A minibinder against a putative restriction endonuclease domain

Our starting design is a 94-residue minibinder, mostly helical, that lays its short opening strand along a strand of the target and rests a helix on the neighbouring surface. The target is a putative restriction endonuclease domain-containing protein from Actinomycetes.

The target sequence is: MDDLFTLPDLPSHAELIDGSLVFAAPQTSFHSVMIDLLVAGLRRTVPSRLKVSRGMTIVLDRRNGPEPDVSVIRAEGYASLEQTSFHVSDVVLAVEVVSPESESRDRDTKPHKYATAGIPYFWLVEMTEGNHRPVVRTYELDPVAKQYESTGIHHDQLKLGAPFDIDIDIDISPEAFKDV

The binder begins as: SIRLTIRQAVALFEFYAARFSDSDSAEEFEKMLERLEEALARGDDEEAYFLLLQLAKRMVRALSSEEMEELFREFARENGLDPDGFEFELRPPQ

A model of the two together, with the target as the first chain:
Amino acid sequence: MDDLFTLPDLPSHAELIDGSLVFAAPQTSFHSVMIDLLVAGLRRTVPSRLKVSRGMTIVLDRRNGPEPDVSVIRAEGYASLEQTSFHVSDVVLAVEVVSPESESRDRDTKPHKYATAGIPYFWLVEMTEGNHRPVVRTYELDPVAKQYESTGIHHDQLKLGAPFDIDIDIDISPEAFKDV
Amino acid sequence: SIRLTIRQAVALFEFYAARFSDSDSAEEFEKMLERLEEALARGDDEEAYFLLLQLAKRMVRALSSEEMEELFREFARENGLDPDGFEFELRPPQ
Repeated sequence: MDDLFTLPDLPSHAELIDGSLVFAAPQTSFHSVMIDLLVAGLRRTVPSRLKVSRGMTIVLDRRNGPEPDVSVIRAEGYASLEQTSFHVSDVVLAVEVVSPESESRDRDTKPHKYATAGIPYFWLVEMTEGNHRPVVRTYELDPVAKQYESTGIHHDQLKLGAPFDIDIDIDISPEAFKDV
Repeated sequence: SIRLTIRQAVALFEFYAARFSDSDSAEEFEKMLERLEEALARGDDEEAYFLLLQLAKRMVRALSSEEMEELFREFARENGLDPDGFEFELRPPQ
């Protein structure tokens, strides 16, 4: 039996935010399913100059080491297989999947820190209130303002030309997220 | 979520090591905690924050969700913190 499938409790993530240690609650089914879907989808088209990562610390500065749900990293940012973090200069895309527990961090605190640190692309992933389907909100950094500007809202298909050619089917039903 | 200062985190790791760690990993955890305390004492903030995060990740990986809840509730009680003041959620809000 696969050890991943025999672990009913996934560990909570720990992050360093403004010099404080922050522990998050266990992830929801929506969070888990969306991370798996996005990692697989990104890896299908990612060019060799980039790598897709999940659950890895991004060191923004001495006091800030957040852990985006998914990230896209320049290939040269992988110095060794024993690496436990990435330097922010190697990060091309940070992705946050909103959960009720982490909503303020996902919507405000972490995107602000990513933009200030110069990460070129950011995605916010959430479940729509009305039909309980995924939506991906995409953003690009204004490097002068150090702020993200919205570039799109995607419901069924995430089709983009930047940071590379991306084409991900995100039309999945609410039933895929329920636990029995 | 649960947010801890450095001082609170060190106290949590000491509490965890004394009560919840198993013998197979306890020695390495305790060595890392000693290194953290040494880094704090000499003002090496970069090493201190790095070790703080590594200790947290090791502890989280070692515990089930039930054990994590027990750890934080017992820790809050012992340190005079309000257990209900933590932003801690076992289930998503409805």

All the structures and binding effects here are computed, not measured, and may be mistaken.

Binder I2 and L4 pair with target F23 and L21 through backbone hydrogen bonds, while binder R3 bonds to the backbone of target I17. Along the binder's third helix, Y49 lies against target L16, G19, R62 and R63, and K57 reaches target T57 and E67. Nonpolar side chains from the binder's helices gather around target L21 and F23. Each step modifies the best design so far, which we call the reference, and every replacement is in the binder.

We begin with D45→E and F86→E, which together are expected to enhance affinity. Binder D45, in the third helix, has no stable partner, but glutamate is one carbon longer and forms a salt bridge with target R62. Binder position 86, in a loop, makes no lasting contact in either form. Elsewhere, binder K57 trades its salt bridge with target E67 for a hydrogen bond to the backbone of target T84. The longer reach toward R62 is a plausible explanation, though we cannot separate the two replacements. Both enter the reference.

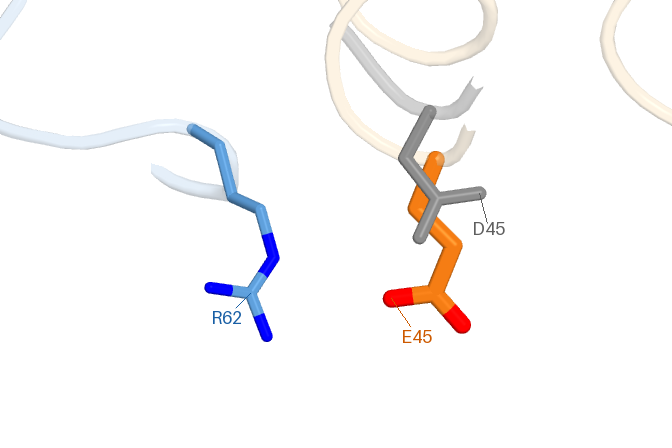
D45→E beside target R62, with the old side chain in gray, the new one in orange and the target in blue. The close-ups each come from a single predicted structure, whose polar contacts are dashed; some don't hold up in repeat predictions, and the text doesn't count them.

Next come L12→F and E46→D, and the modelled interaction gets stronger. Binder position 12, in the first helix, still meets target F23, now with an aromatic ring of its own. Binder E46 only grazes target R62, whereas the shorter aspartate forms a salt bridge with it, so placement seems to matter more than length. Binder I2 and M68 also settle against target F23 as binder F72 leaves it. Either replacement could be responsible, and we keep both.

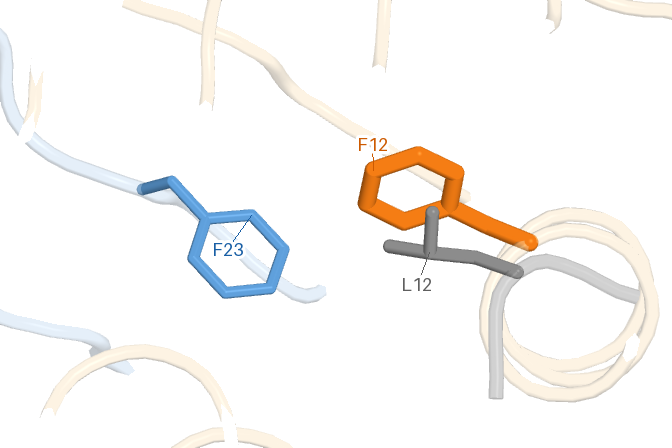
L12→F next to target F23.

With L4→H and S65→N, predicted affinity is far lower. Binder N65 stays against target P26 and adds a hydrogen bond to target S12, but the binder shifts and its strand comes unpaired. H4 loses the backbone bond to target L21, and binder I2 and R3 lose theirs to target F23 and I17. The likely trouble is that a more polar residue at position 4 unsettles the strand, even though the pairing itself uses backbone atoms. The reference stands.

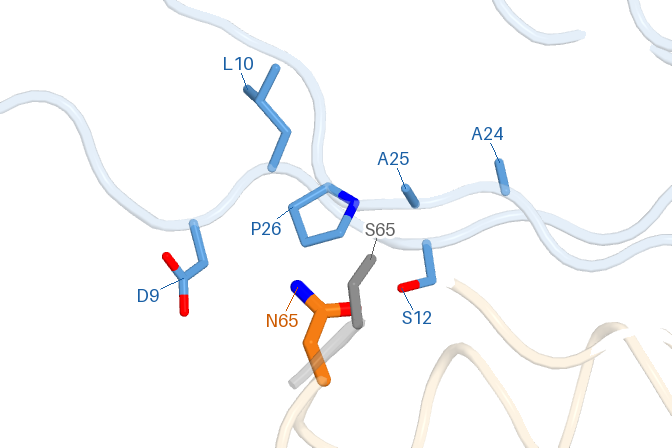
S65→N among target S12, A24, A25 and P26.

The pair R3→M and L52→Y is predicted to be strongly deleterious. Methionine keeps the contact with target V22 but gives up those arginine makes with target I17 and S20. At binder position 52, leucine rests on target L21; tyrosine also reaches target L16 and bonds to the backbone of target G19 and L21. Meanwhile binder Y49 loses its contact with target R62. Perhaps the bulky new ring disturbs its neighbour, but the cause is not isolated. Added contacts need not improve a design, and neither replacement is kept.

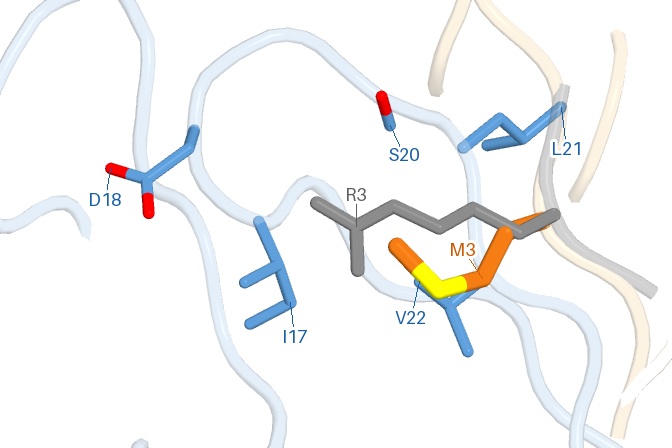
R3→M alongside target I17, S20 and V22.

When we try L52→Q with S65→Y, predicted affinity is about the same. Glutamine lies against target L21 as leucine does. Binder S65 touches target P26, and tyrosine extends that footprint over target S12, F23, A24 and A25. Both positions may be tolerant, or a gain at one may offset a loss at the other. We stay with the reference.

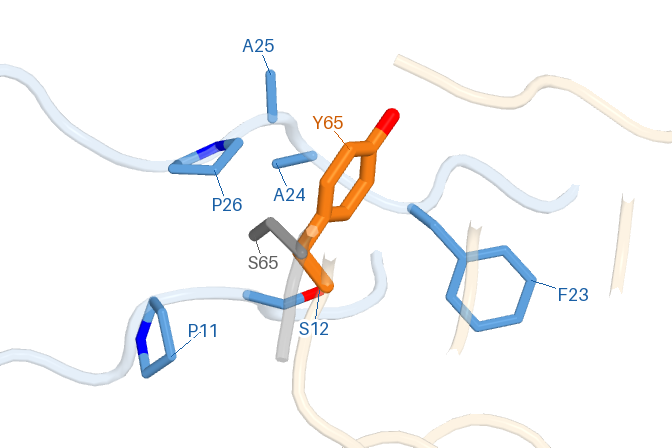
S65→Y with target S12 and the stretch from F23 to P26.

F12→H and Y49→L together are expected to reduce affinity sharply. In the reference, binder F12 sits on target F23, while binder Y49 spans target L16, G19, R62 and R63 and hydrogen-bonds to R63. The variant cannot be placed reliably on the target, so we have no new contacts to compare. Chemically, histidine brings polarity to a nonpolar cluster, and leucine lacks tyrosine's ring and hydroxyl. Either could be costly, and both are dropped.

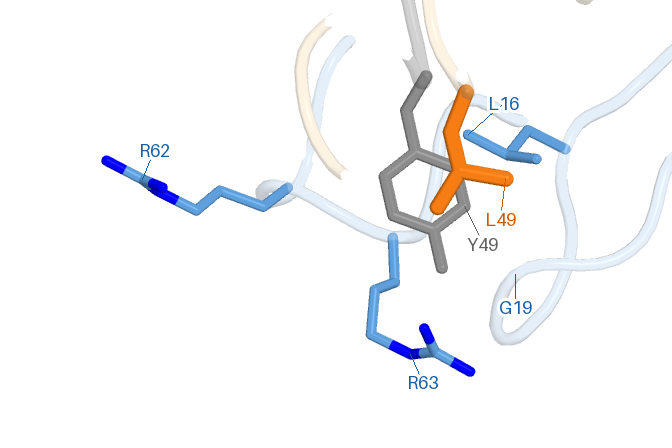
Y49→L with target L16, G19, R62 and R63.

The next step combines R3→L and Y49→W, and the result is far inferior by the score. Again there is no trustworthy bound arrangement. A leucine side chain cannot supply arginine's hydrogen bond to target I17, and tryptophan may be too large for the space tyrosine occupies between target L16 and R63. These are only inferences from the old contacts. The reference is unchanged.

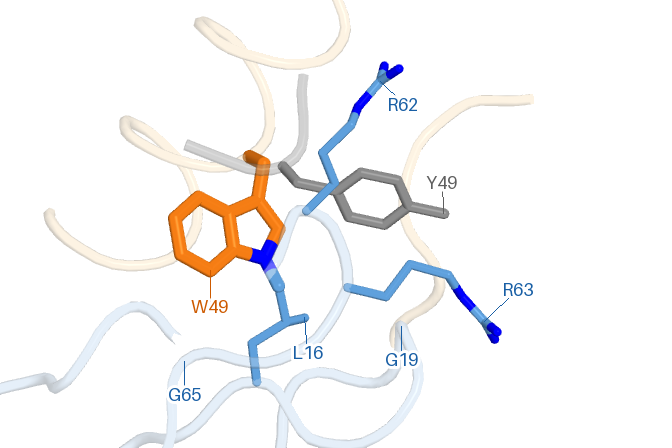
Y49→W amid target L16, G19, R62, R63 and G65.

Now take I6→R and A56→G, a combination predicted to be beneficial. Binder position 6 only brushes target G19, before and after. Binder A56 rests on target L21 and F23, and glycine, lacking the methyl group, hardly reaches them. Binder S1 gains a contact with target A24, binder L52 leaves target L21, and binder E45 now leans on target R62 without a salt bridge. These contacts do not explain the improvement. Both replacements are carried forward.

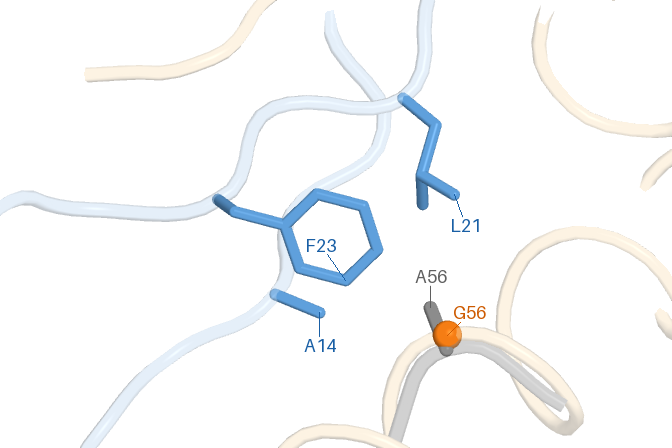
A56→G opposite target A14, L21 and F23.

After I2→E and K57→E, the modelled interaction gets much weaker. Binder E2 preserves the backbone pairing with target F23 but loses isoleucine's nonpolar contact with it. Binder K57 hydrogen-bonds to target T57; glutamate instead lies against target A14 and bonds to its backbone, with its negative charge close to target E67. Repulsion there is a reasonable suspect, as is a charge on the strand beside F23. We take neither replacement.

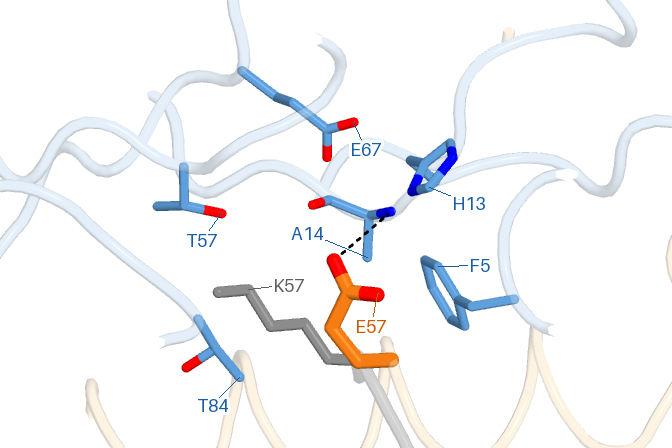
K57→E with target A14, T57, E67 and T84.

L4→Q paired with E45→L gives a much lower predicted affinity. Binder L45 retains little of glutamate's contact with target R62 and has no charge to attract it. Binder Q4 loses the backbone bond to target L21, the binder moves, and its I2 separates from target F23. Histidine at position 4 comes with the same unpairing, which strengthens the inference that the strand needs a nonpolar residue there. This variant is set aside.

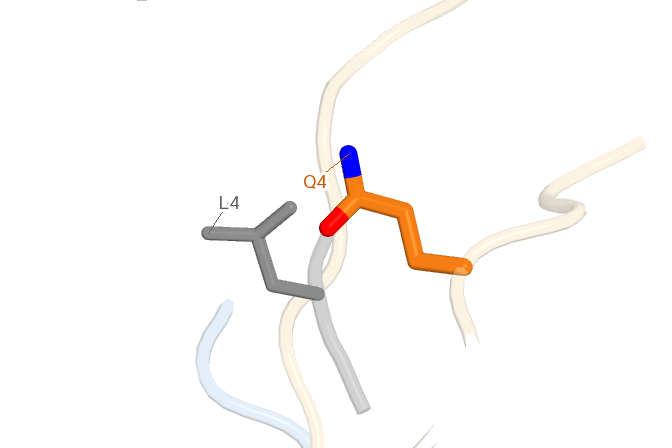
L4→Q, with the old binder superimposed on the new pose.

We turn to T5→N and V60→A, which are predicted to be neutral. Binder position 5, in a loop, skims target S20 either way. Alanine at binder position 60 reaches the same target residues as valine, S12, H13 and F23, suggesting that a small side chain suffices. Binder L53 loses target A14 and binder E66 comes near the like charge of target D9, with no evident net cost. The reference keeps T5 and V60.

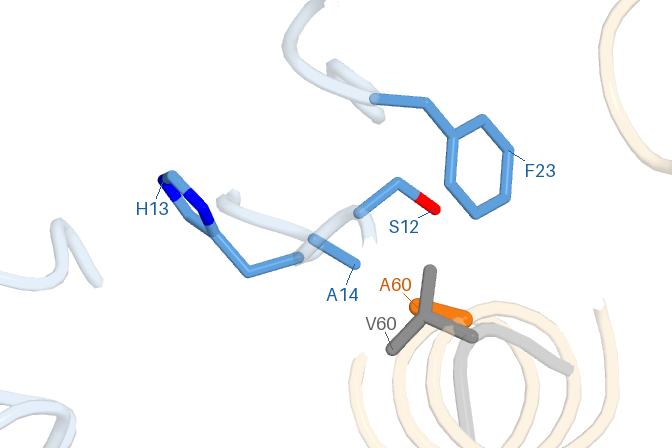
V60→A facing target S12, H13, A14 and F23.

Y49→R and M68→L make a design that is inferior by the score. Binder position 68 stays on target F23. Arginine at binder position 49 keeps target L16 and R62 and adds target V59, but loses target G19 and R63. It also brings a positive charge to a loop that already carries two arginines, which may explain the decline. Every departure from Y49 so far fares poorly, though each comes with a second replacement. We leave this pair behind.

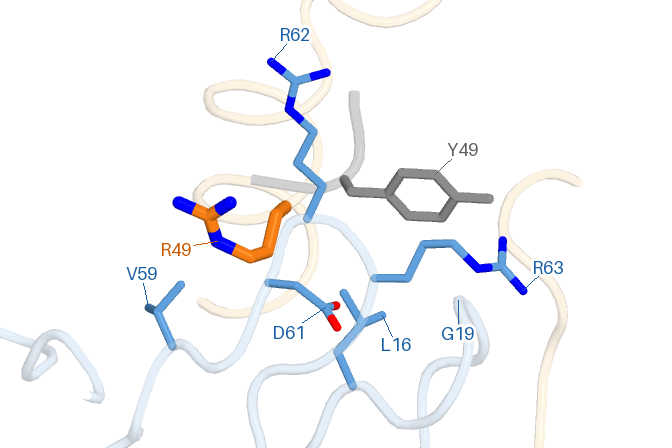
Y49→R among target L16, G19, V59, R62 and R63.

With L4→F and L53→I, the modelled interaction gets weaker. Phenylalanine, unlike histidine or glutamine, maintains the backbone bond to target L21. It also touches target F23, while binder I2 loses its side-chain contact there. Binder L53 covers target A14, E15 and L16, and isoleucine, branching closer to the backbone, misses L16. Shape may therefore matter even among nonpolar residues, at either position or both. The two leucines remain.

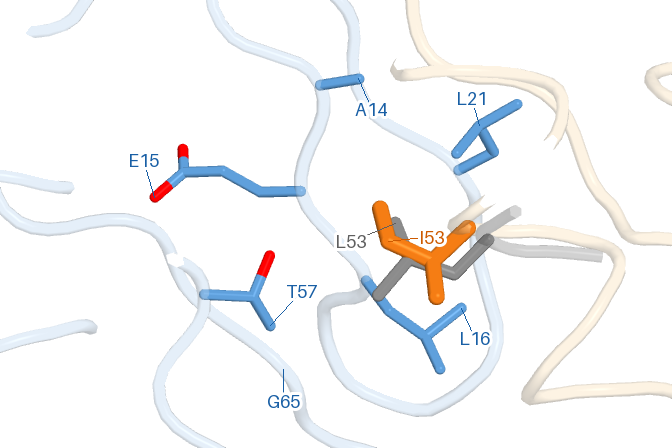
L53→I near target A14, E15 and L16.

Introducing S1→I and E45→W is expected to reduce affinity. Binder S1 sits against target A24, whereas isoleucine makes only glancing contacts, some with the charged target residues E103, R105 and D106. Tryptophan still lies on target R62 but cannot complement its charge. Binder Y49 regains its hydrogen bond to target R63, yet these polar surroundings seem a poor match for one or both of the greasier side chains. The reference holds.

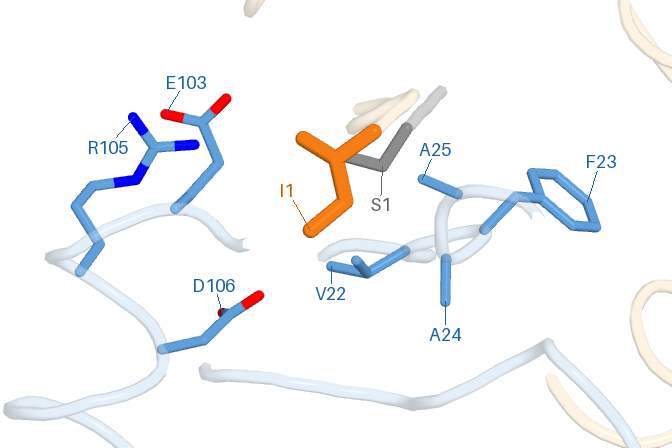
S1→I with target V22 to A25, E103, R105 and D106.

For I2→V with R3→Y, predicted affinity is essentially unchanged. Valine keeps the backbone bond to target F23 without isoleucine's side-chain contact. Tyrosine stays on target V22, lets go of target I17 and S20, and hydrogen-bonds to target R105. So neither the packing of binder I2 nor the bond from binder R3 to I17 appears indispensable, and we should be wary of blaming earlier declines on those losses alone. The pair is not adopted.

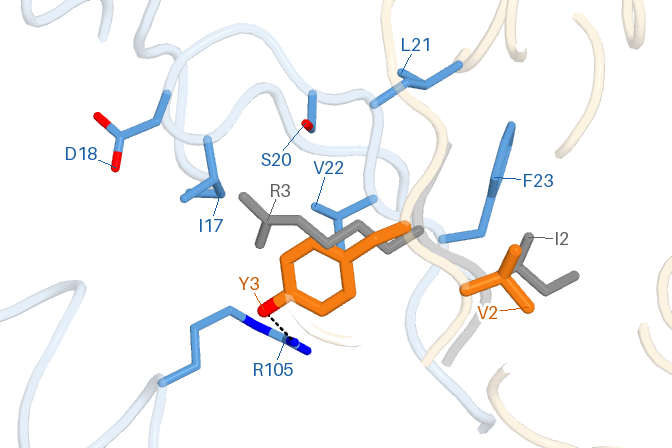
R3→Y and I2→V with target I17, S20, V22, F23 and R105.

The best design overall is thus the reference carrying I6→R, L12→F, D45→E, E46→D, A56→G and F86→E. It is far superior to the start by the score, and its interface is predicted with confidence.

Its sequence is: SIRLTRRQAVAFFEFYAARFSDSDSAEEFEKMLERLEEALARGDEDEAYFLLLQLGKRMVRALSSEEMEELFREFARENGLDPDGEEFELRPPQ

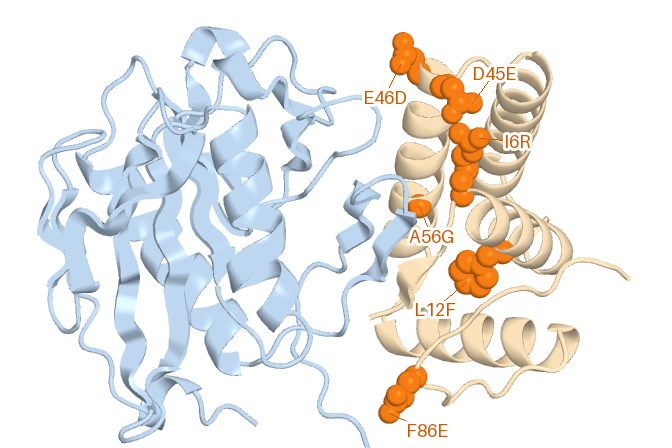
The final complex, with the target in pale blue, the binder in pale orange and the side chains that differ from the start as orange spheres.

What does this target want from a binder? The predictions favor, first, a strand paired with target L21 and F23 through binder positions 4 and 2. Leucine is the best supported choice at position 4, where polar replacements accompany loss of the pairing. Position 2 accepts isoleucine or valine, and position 3 arginine or tyrosine, both able to pack and hydrogen-bond. Second, they favor a nonpolar cover, with binder F12, M59, V60 and M68 around target F23, binder A9 and F13 on target L21, and binder L53 across target A14 to L16. Small residues can serve at binder positions 56 and 60.

Third, they favor tyrosine at binder position 49, against the loop bearing target R62 and R63, with acidic residues at binder positions 45 and 46 facing R62. Because the replacements come in pairs, the cautions are inferences: the predictions argue against exchanging Y49, making position 4 polar, putting a bulky ring at position 52, or replacing binder K57 with an acid next to target E67.